# Designing a minibinder against a carboxymuconolactone decarboxylase-like protein

The target is a carboxymuconolactone decarboxylase-like domain-containing protein from Eurotiomycetes fungi, or possibly one domain of it. Its site is mostly helical, with a short stretch of loop, and mixes hydrophobic and charged side chains.

Target sequence: MNSNQAKHAVTANDGPETNTDMSEPQRSEKYLLGEKMVVEFLGKPYQLGKSNIFSETLREYTFEHTLSSYARPGLTFRERNLLNIALFIATNREHELRINLQSTEHNGLSKEDTAEAIRHCMLYTGMAAGRDAFLVASELLG

Starting binder, 64 residues: MKEADEFLKSQGFTEEERETILEFYEILKNAKDAEVAYYVAALFQRKGADEFAEEAFEKWKRLK

The structures and binding effects described here may be plausible, but all are computed and none is measured.

At the start, the binder's second helix lays Phe24 against target Leu33, Lys36, Met37 and Glu40. The next loop hydrogen-bonds to target Glu29, and the third helix runs from target Lys30 toward Pro73. Each design is compared with the parent sequence, the best so far, and its mutations carry forward only if it improves on that parent.

## The third helix and its neighbours

The first design, with histidine in place of Val36 and methionine in place of Arg46, signals a large predicted loss of affinity. Binder Val36 originally rests on target Glu29, while binder Arg46 has no steady partner. The variant cannot be placed reliably on the target, and neither mutation can be blamed alone.

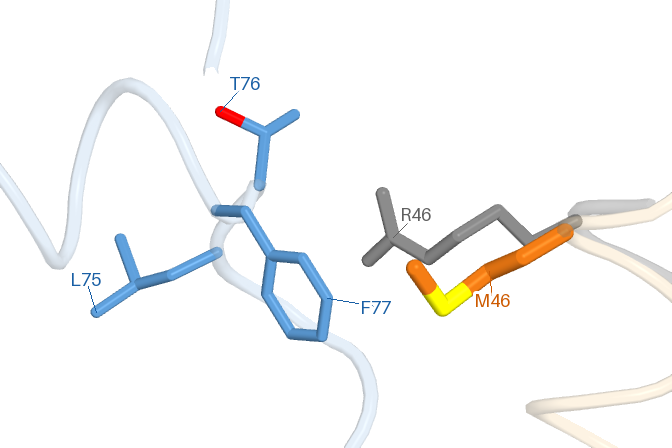
Methionine (orange) in place of binder Arg46 (gray), overlaid on the parent pose, with target Leu75, Thr76 and Phe77 (blue). These views use one predicted model apiece and draw its polar contacts as dashes; the text follows the consensus of the predictions, so the two can differ.

If we put serine in place of Thr20 and leucine in place of Tyr39, binding is predicted to improve. Threonine only grazes target Glu40, whereas serine hydrogen-bonds to it. Leucine keeps tyrosine's contact with target Ala71 but, in this model, gives up Leu33 and Arg72, including a hydrogen bond to the latter. The gain may reflect the new polar bond, an easier fit for the smaller leucine, or both. This becomes the parent sequence.

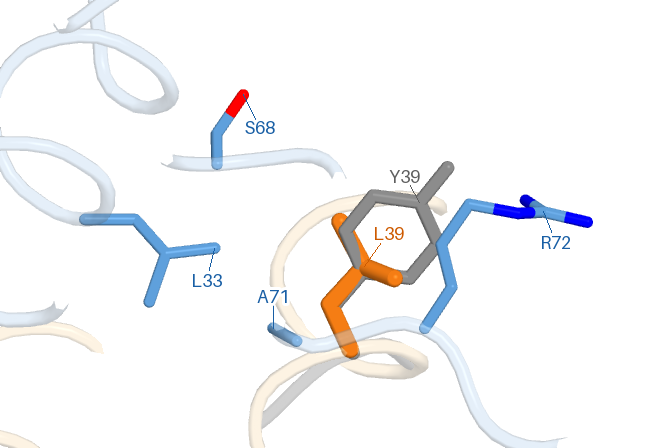
Leucine in place of binder Tyr39, with target Leu33, Ser68, Ala71 and Arg72.

Isoleucine in place of Glu23, serine in place of Glu26 and tryptophan in place of Glu35 together weaken modelled binding greatly. Binder Glu23 lies against target Lys36, binder Glu35 forms a salt bridge with target Lys30, and binder Glu26 has no lasting contact. No dependable complex emerges, perhaps because two target lysines lose acidic neighbours.

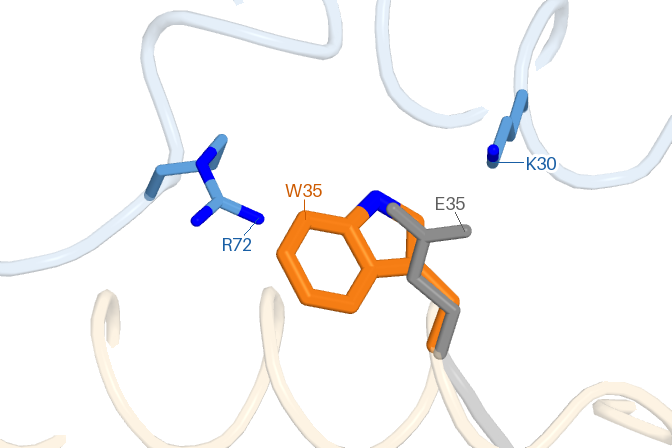
Tryptophan in place of binder Glu35, overlaid on the parent pose beside target Lys30.

Once we introduce leucine in place of Lys32, proline in place of Ala34 and serine in place of Ala42, the predicted interaction strengthens. Binder position 32 keeps its backbone hydrogen bond to target Glu29, and position 34 stays out of steady contact. Where alanine only brushes the target, the serine hydroxyl bonds to the backbone of target Ala71. Binder Arg46 also gains a bond to the backbone of target Arg72. These bonds plausibly explain the gain, although no mutation is isolated. All three carry forward.

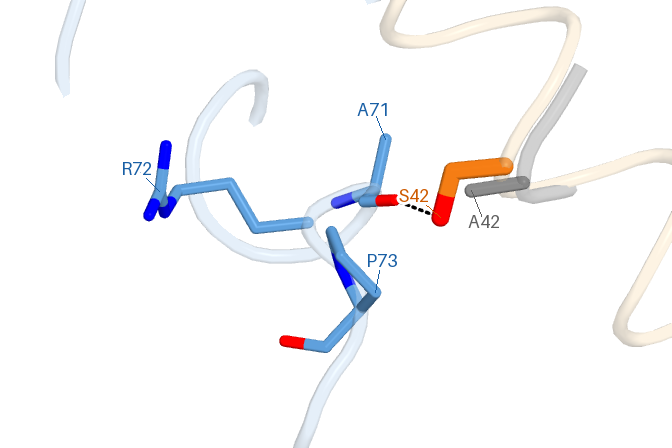
Serine in place of binder Ala42, with target Ala71, Arg72 and Pro73.

Lysine in place of Glu35 is expected to render the binder far less potent than the parent sequence. The glutamate pairs with target Lys30, and with lysine no convincing binding mode remains. This lone mutation probably turns attraction into repulsion.

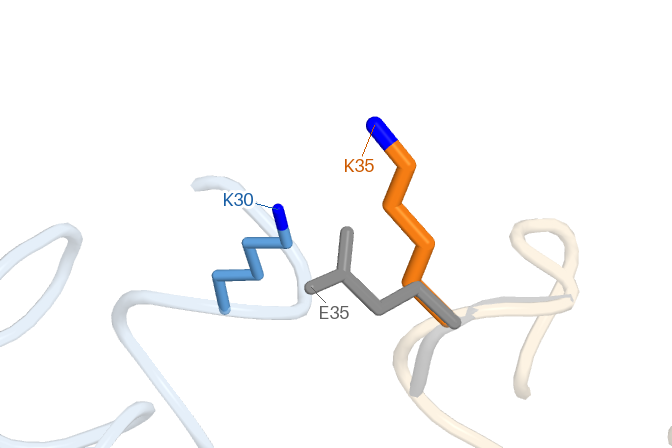
Lysine in place of binder Glu35, overlaid on the parent pose beside target Lys30.

## The target helix from Glu29 to Glu40

With serine in place of Asn30 and histidine in place of Leu43, computed binding is about equal to the parent's. Binder position 30 still skims target Glu29, while position 43 shifts from target Met37 to Glu40. Binder Arg46 trades its bond to the backbone of target Arg72 for packing against Phe77. The exchanges may cancel, and the parent sequence stays.

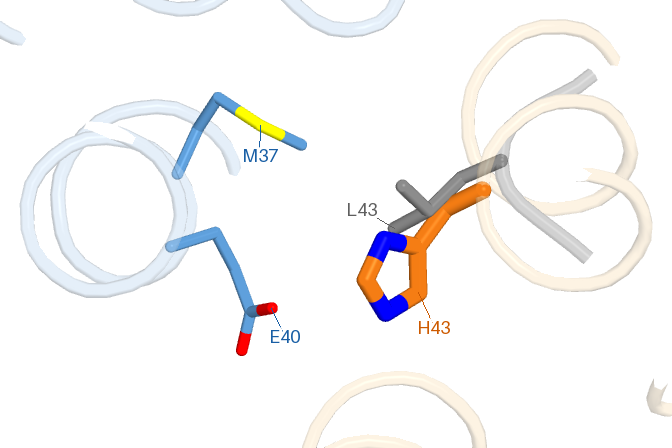
Histidine in place of binder Leu43, with target Met37 and Glu40.

Threonine in place of Phe24, glutamine in place of Asn30 and asparagine in place of Val36 point to a large predicted drop in affinity. The model finds no trustworthy arrangement. Threonine is probably too small to cover the target patch around Leu33 and Met37 as the ring does, but the other two mutations, both beside target Glu29, may contribute.

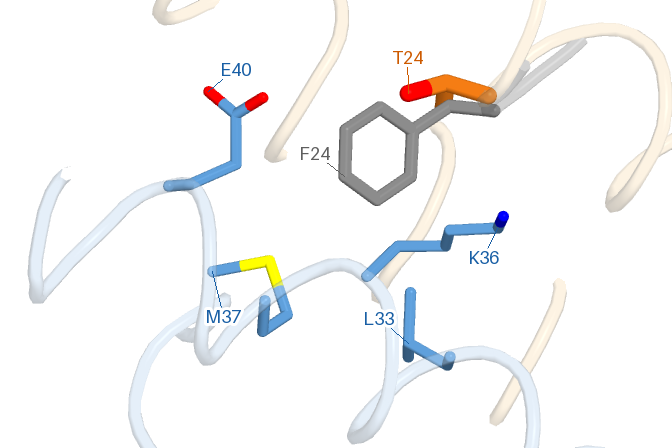
Threonine in place of binder Phe24, overlaid on the parent pose, with target Leu33, Lys36, Met37 and Glu40.

If the binder takes tryptophan in place of Glu23 and arginine in place of Ala31, binding is expected to weaken sharply. The glutamate lies along target Lys36, and the alanine just reaches target Glu29. Added bulk or lost negative charge could be responsible, but the variant's placement is too uncertain to tell.

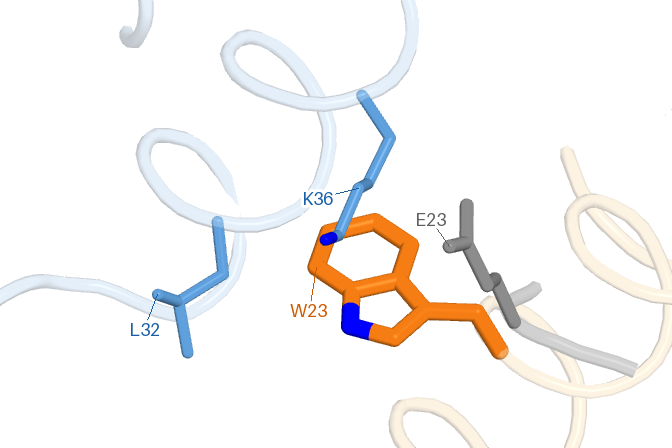
Tryptophan in place of binder Glu23, overlaid on the parent pose, with target Leu32 and Lys36.

Leucine in place of Phe24, with alanine in place of binder Leu32, greatly weakens predicted binding. Of the ring's target partners, leucine keeps Lys36 and loses Leu33, Met37 and Glu40. Binder Ser20 gains hydrogen bonds to target Lys36, while binder Arg46 loses one to the backbone of target Ala71. Since alanine preserves the backbone bond to target Glu29, the lost aromatic packing is the likelier cause.

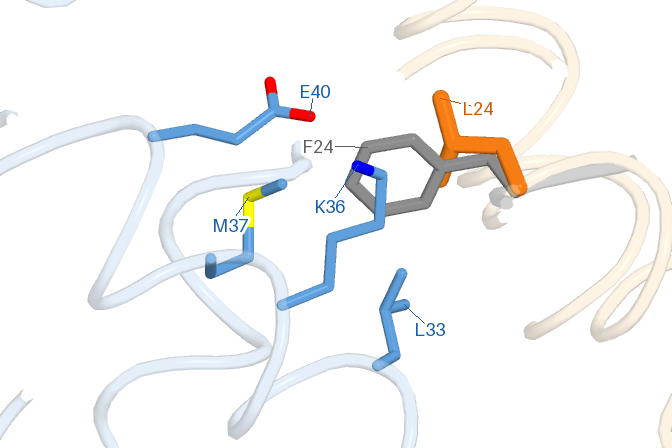
Leucine in place of binder Phe24, with target Leu33, Lys36, Met37 and Glu40.

## The binder loop and its flanking helices

Once we put glycine in place of Ala31 and tyrosine in place of Leu39, the modelled interaction weakens severely. In the current parent, binder Leu39 nestles against target Leu33, Ala71 and Arg72, but the variant has no reliable fit. Tyrosine may crowd that spot, yet the starting binder accommodates it, so a loop loosened by glycine could also matter.

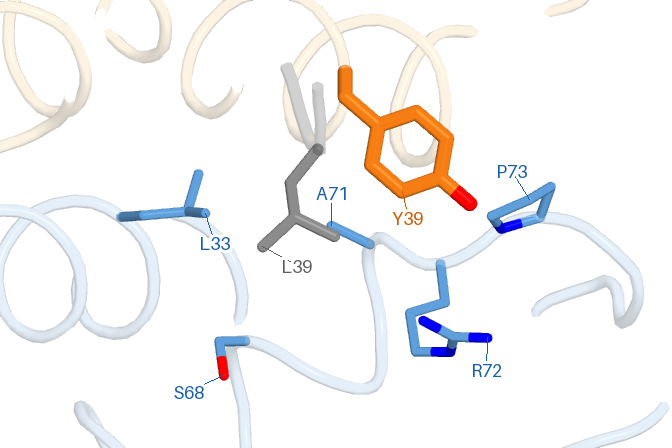
Tyrosine in place of binder Leu39, overlaid on the parent pose, with target Leu33, Ser68, Ala71, Arg72 and Pro73.

Isoleucine in place of Lys29 is predicted to make the binder far less potent. The complex becomes uncertain even though this lysine has no steady target partner. The contacts do not explain the result.

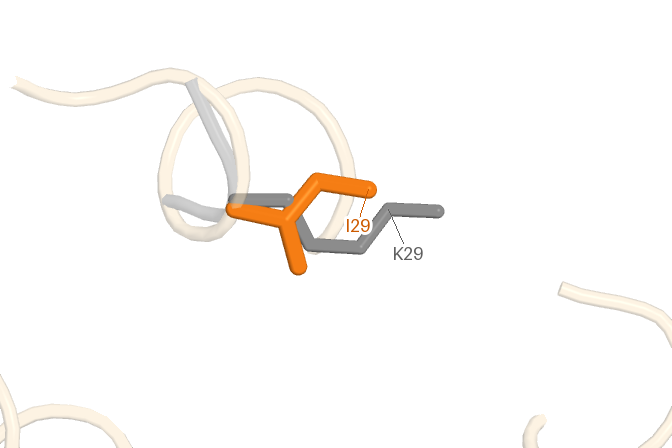
Isoleucine in place of binder Lys29, overlaid on the parent pose, with no target residue near enough to draw.

## The target backbone from Tyr70 to Arg72

With methionine in place of binder Leu32, phenylalanine in place of Leu39 and glutamate in place of Arg46, computed binding is far worse than the parent's. Binder Arg46 hydrogen-bonds to the backbone of target Tyr70, Ala71 and Arg72, despite the like charge of target Arg80 nearby. Glutamate might suit that charge, but it cannot donate hydrogen bonds to backbone carbonyls. This loss, or the larger ring at binder position 39, may be why no credible complex appears.

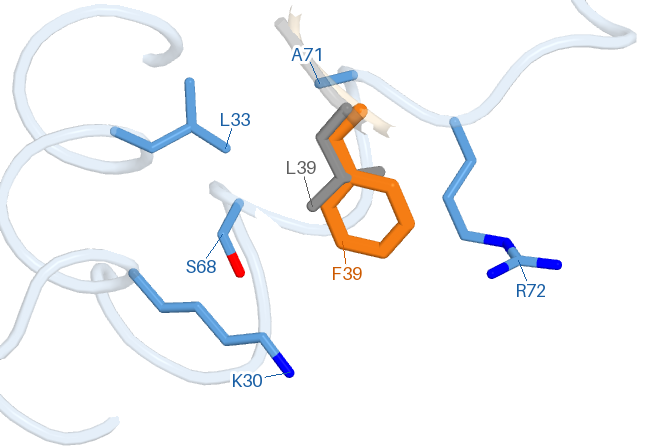
Phenylalanine in place of binder Leu39, with target Lys30, Leu33, Ser68, Ala71 and Arg72.

Proline in place of Ser20 and phenylalanine in place of Arg46 signal a steep loss of predicted affinity. Neither new side chain can supply the old hydrogen bonds, to target Glu40 and the target backbone respectively, and proline may also distort the second helix. The binder's position is left unresolved.

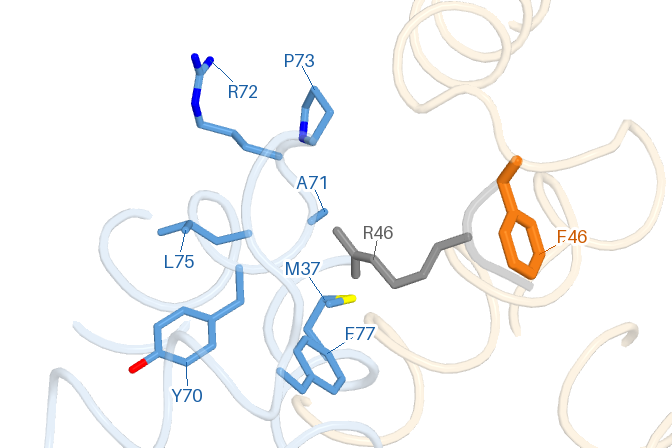
Phenylalanine in place of binder Arg46, overlaid on the parent pose, with target residues including Tyr70, Ala71, Arg72 and Phe77.

## Around target Leu33 and Met37

If we introduce glutamine in place of Asn30 and tyrosine in place of Val40, binding is predicted to weaken greatly. The original residues lightly touch target Glu29 and Leu33, respectively, and the variant does not dock convincingly. Tyrosine may be too large for the space, although the glutamine is never tested alone.

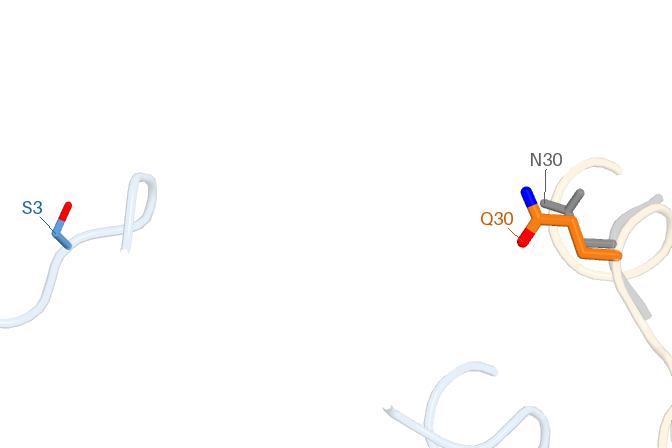
Glutamine in place of binder Asn30, with target Ser3.

Valine in place of Leu43 strengthens modelled binding. Valine keeps the contact with target Met37 and adds Ala71, while binder Arg46 comes to rest on target Phe77. The shorter, branched side chain seems to fit more snugly than leucine or histidine. It joins the parent sequence.

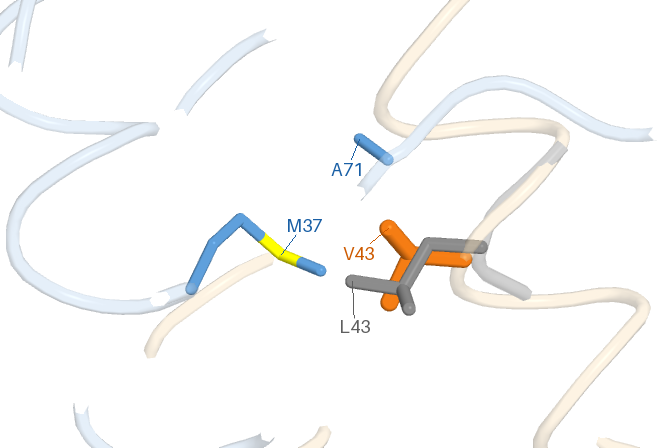
Valine in place of binder Leu43, with target Met37 and Ala71.

## The first two binder helices and the loop near target Glu29

Once lysine is in place of Glu19, the predicted interaction persists essentially unaltered. Neither side chain steadily touches the target, which probably explains why this charge reversal is tolerated. The parent sequence is retained.

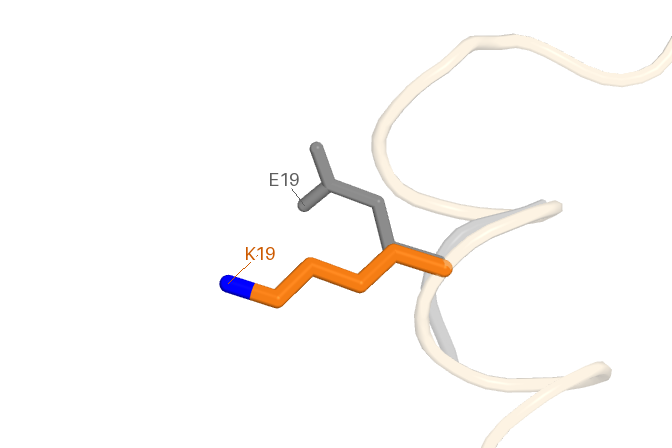
Lysine in place of binder Glu19, with no target residue near enough to draw.

Valine in place of Ala4 and lysine in place of binder Leu32 are expected to leave the binder about equally potent. Binder position 4 makes no steady contact, and position 32 still bonds to target Glu29 through backbone. This suggests that leucine there contributes little to the earlier gain. Neither mutation is kept.

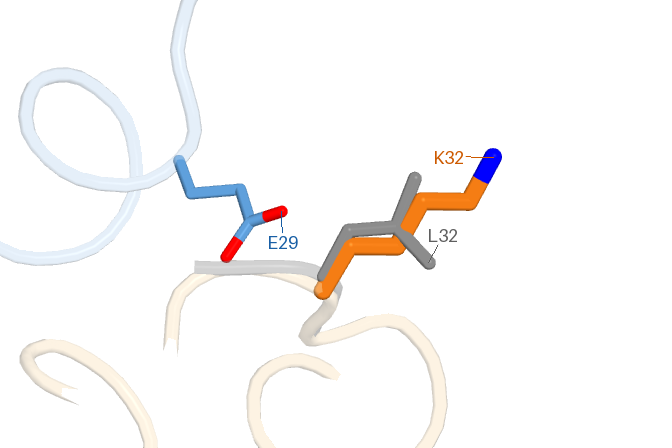
Lysine in place of binder Leu32, with target Glu29.

## The whole interface

The best design carries Ser20, Leu32, Pro34, Leu39, Ser42 and Val43, and is predicted to bind far better than the starting binder.

Final sequence: MKEADEFLKSQGFTEEERESILEFYEILKNALDPEVAYLVASVFQRKGADEFAEEAFEKWKRLK

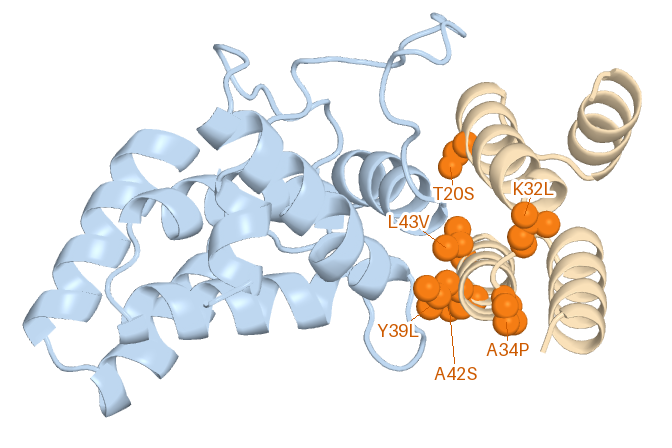
The final complex, with the target pale blue, the binder pale orange and side chains that differ from the start as orange spheres.

The predictions favor a hydrophobic centre of well-matched sizes: an aromatic ring at binder position 24 over target Leu33 and Met37, with leucine at 39 and valine at 43 against target Ala71. Around it they favor complementary charges, most clearly binder Glu35 opposite target Lys30. Binder Glu23 beside target Lys36 and binder Lys47 opposite target Glu40 fit that pattern, though neither is tested alone.

They also favor hydrogen-bond donors: binder Ser20 for target Glu40, and binder Ser42 and Arg46 for the target backbone from Tyr70 to Arg72. Binder position 32 accepts either leucine or lysine.

The clearest things to avoid in the binder are lysine at 35 and, for reasons the contacts leave open, isoleucine at 29. With less certainty, because the mutations come in groups, the predictions disfavor shrinking Phe24, replacing Val36 or Arg46, and placing large aromatic rings at 23, 35, 39 or 40.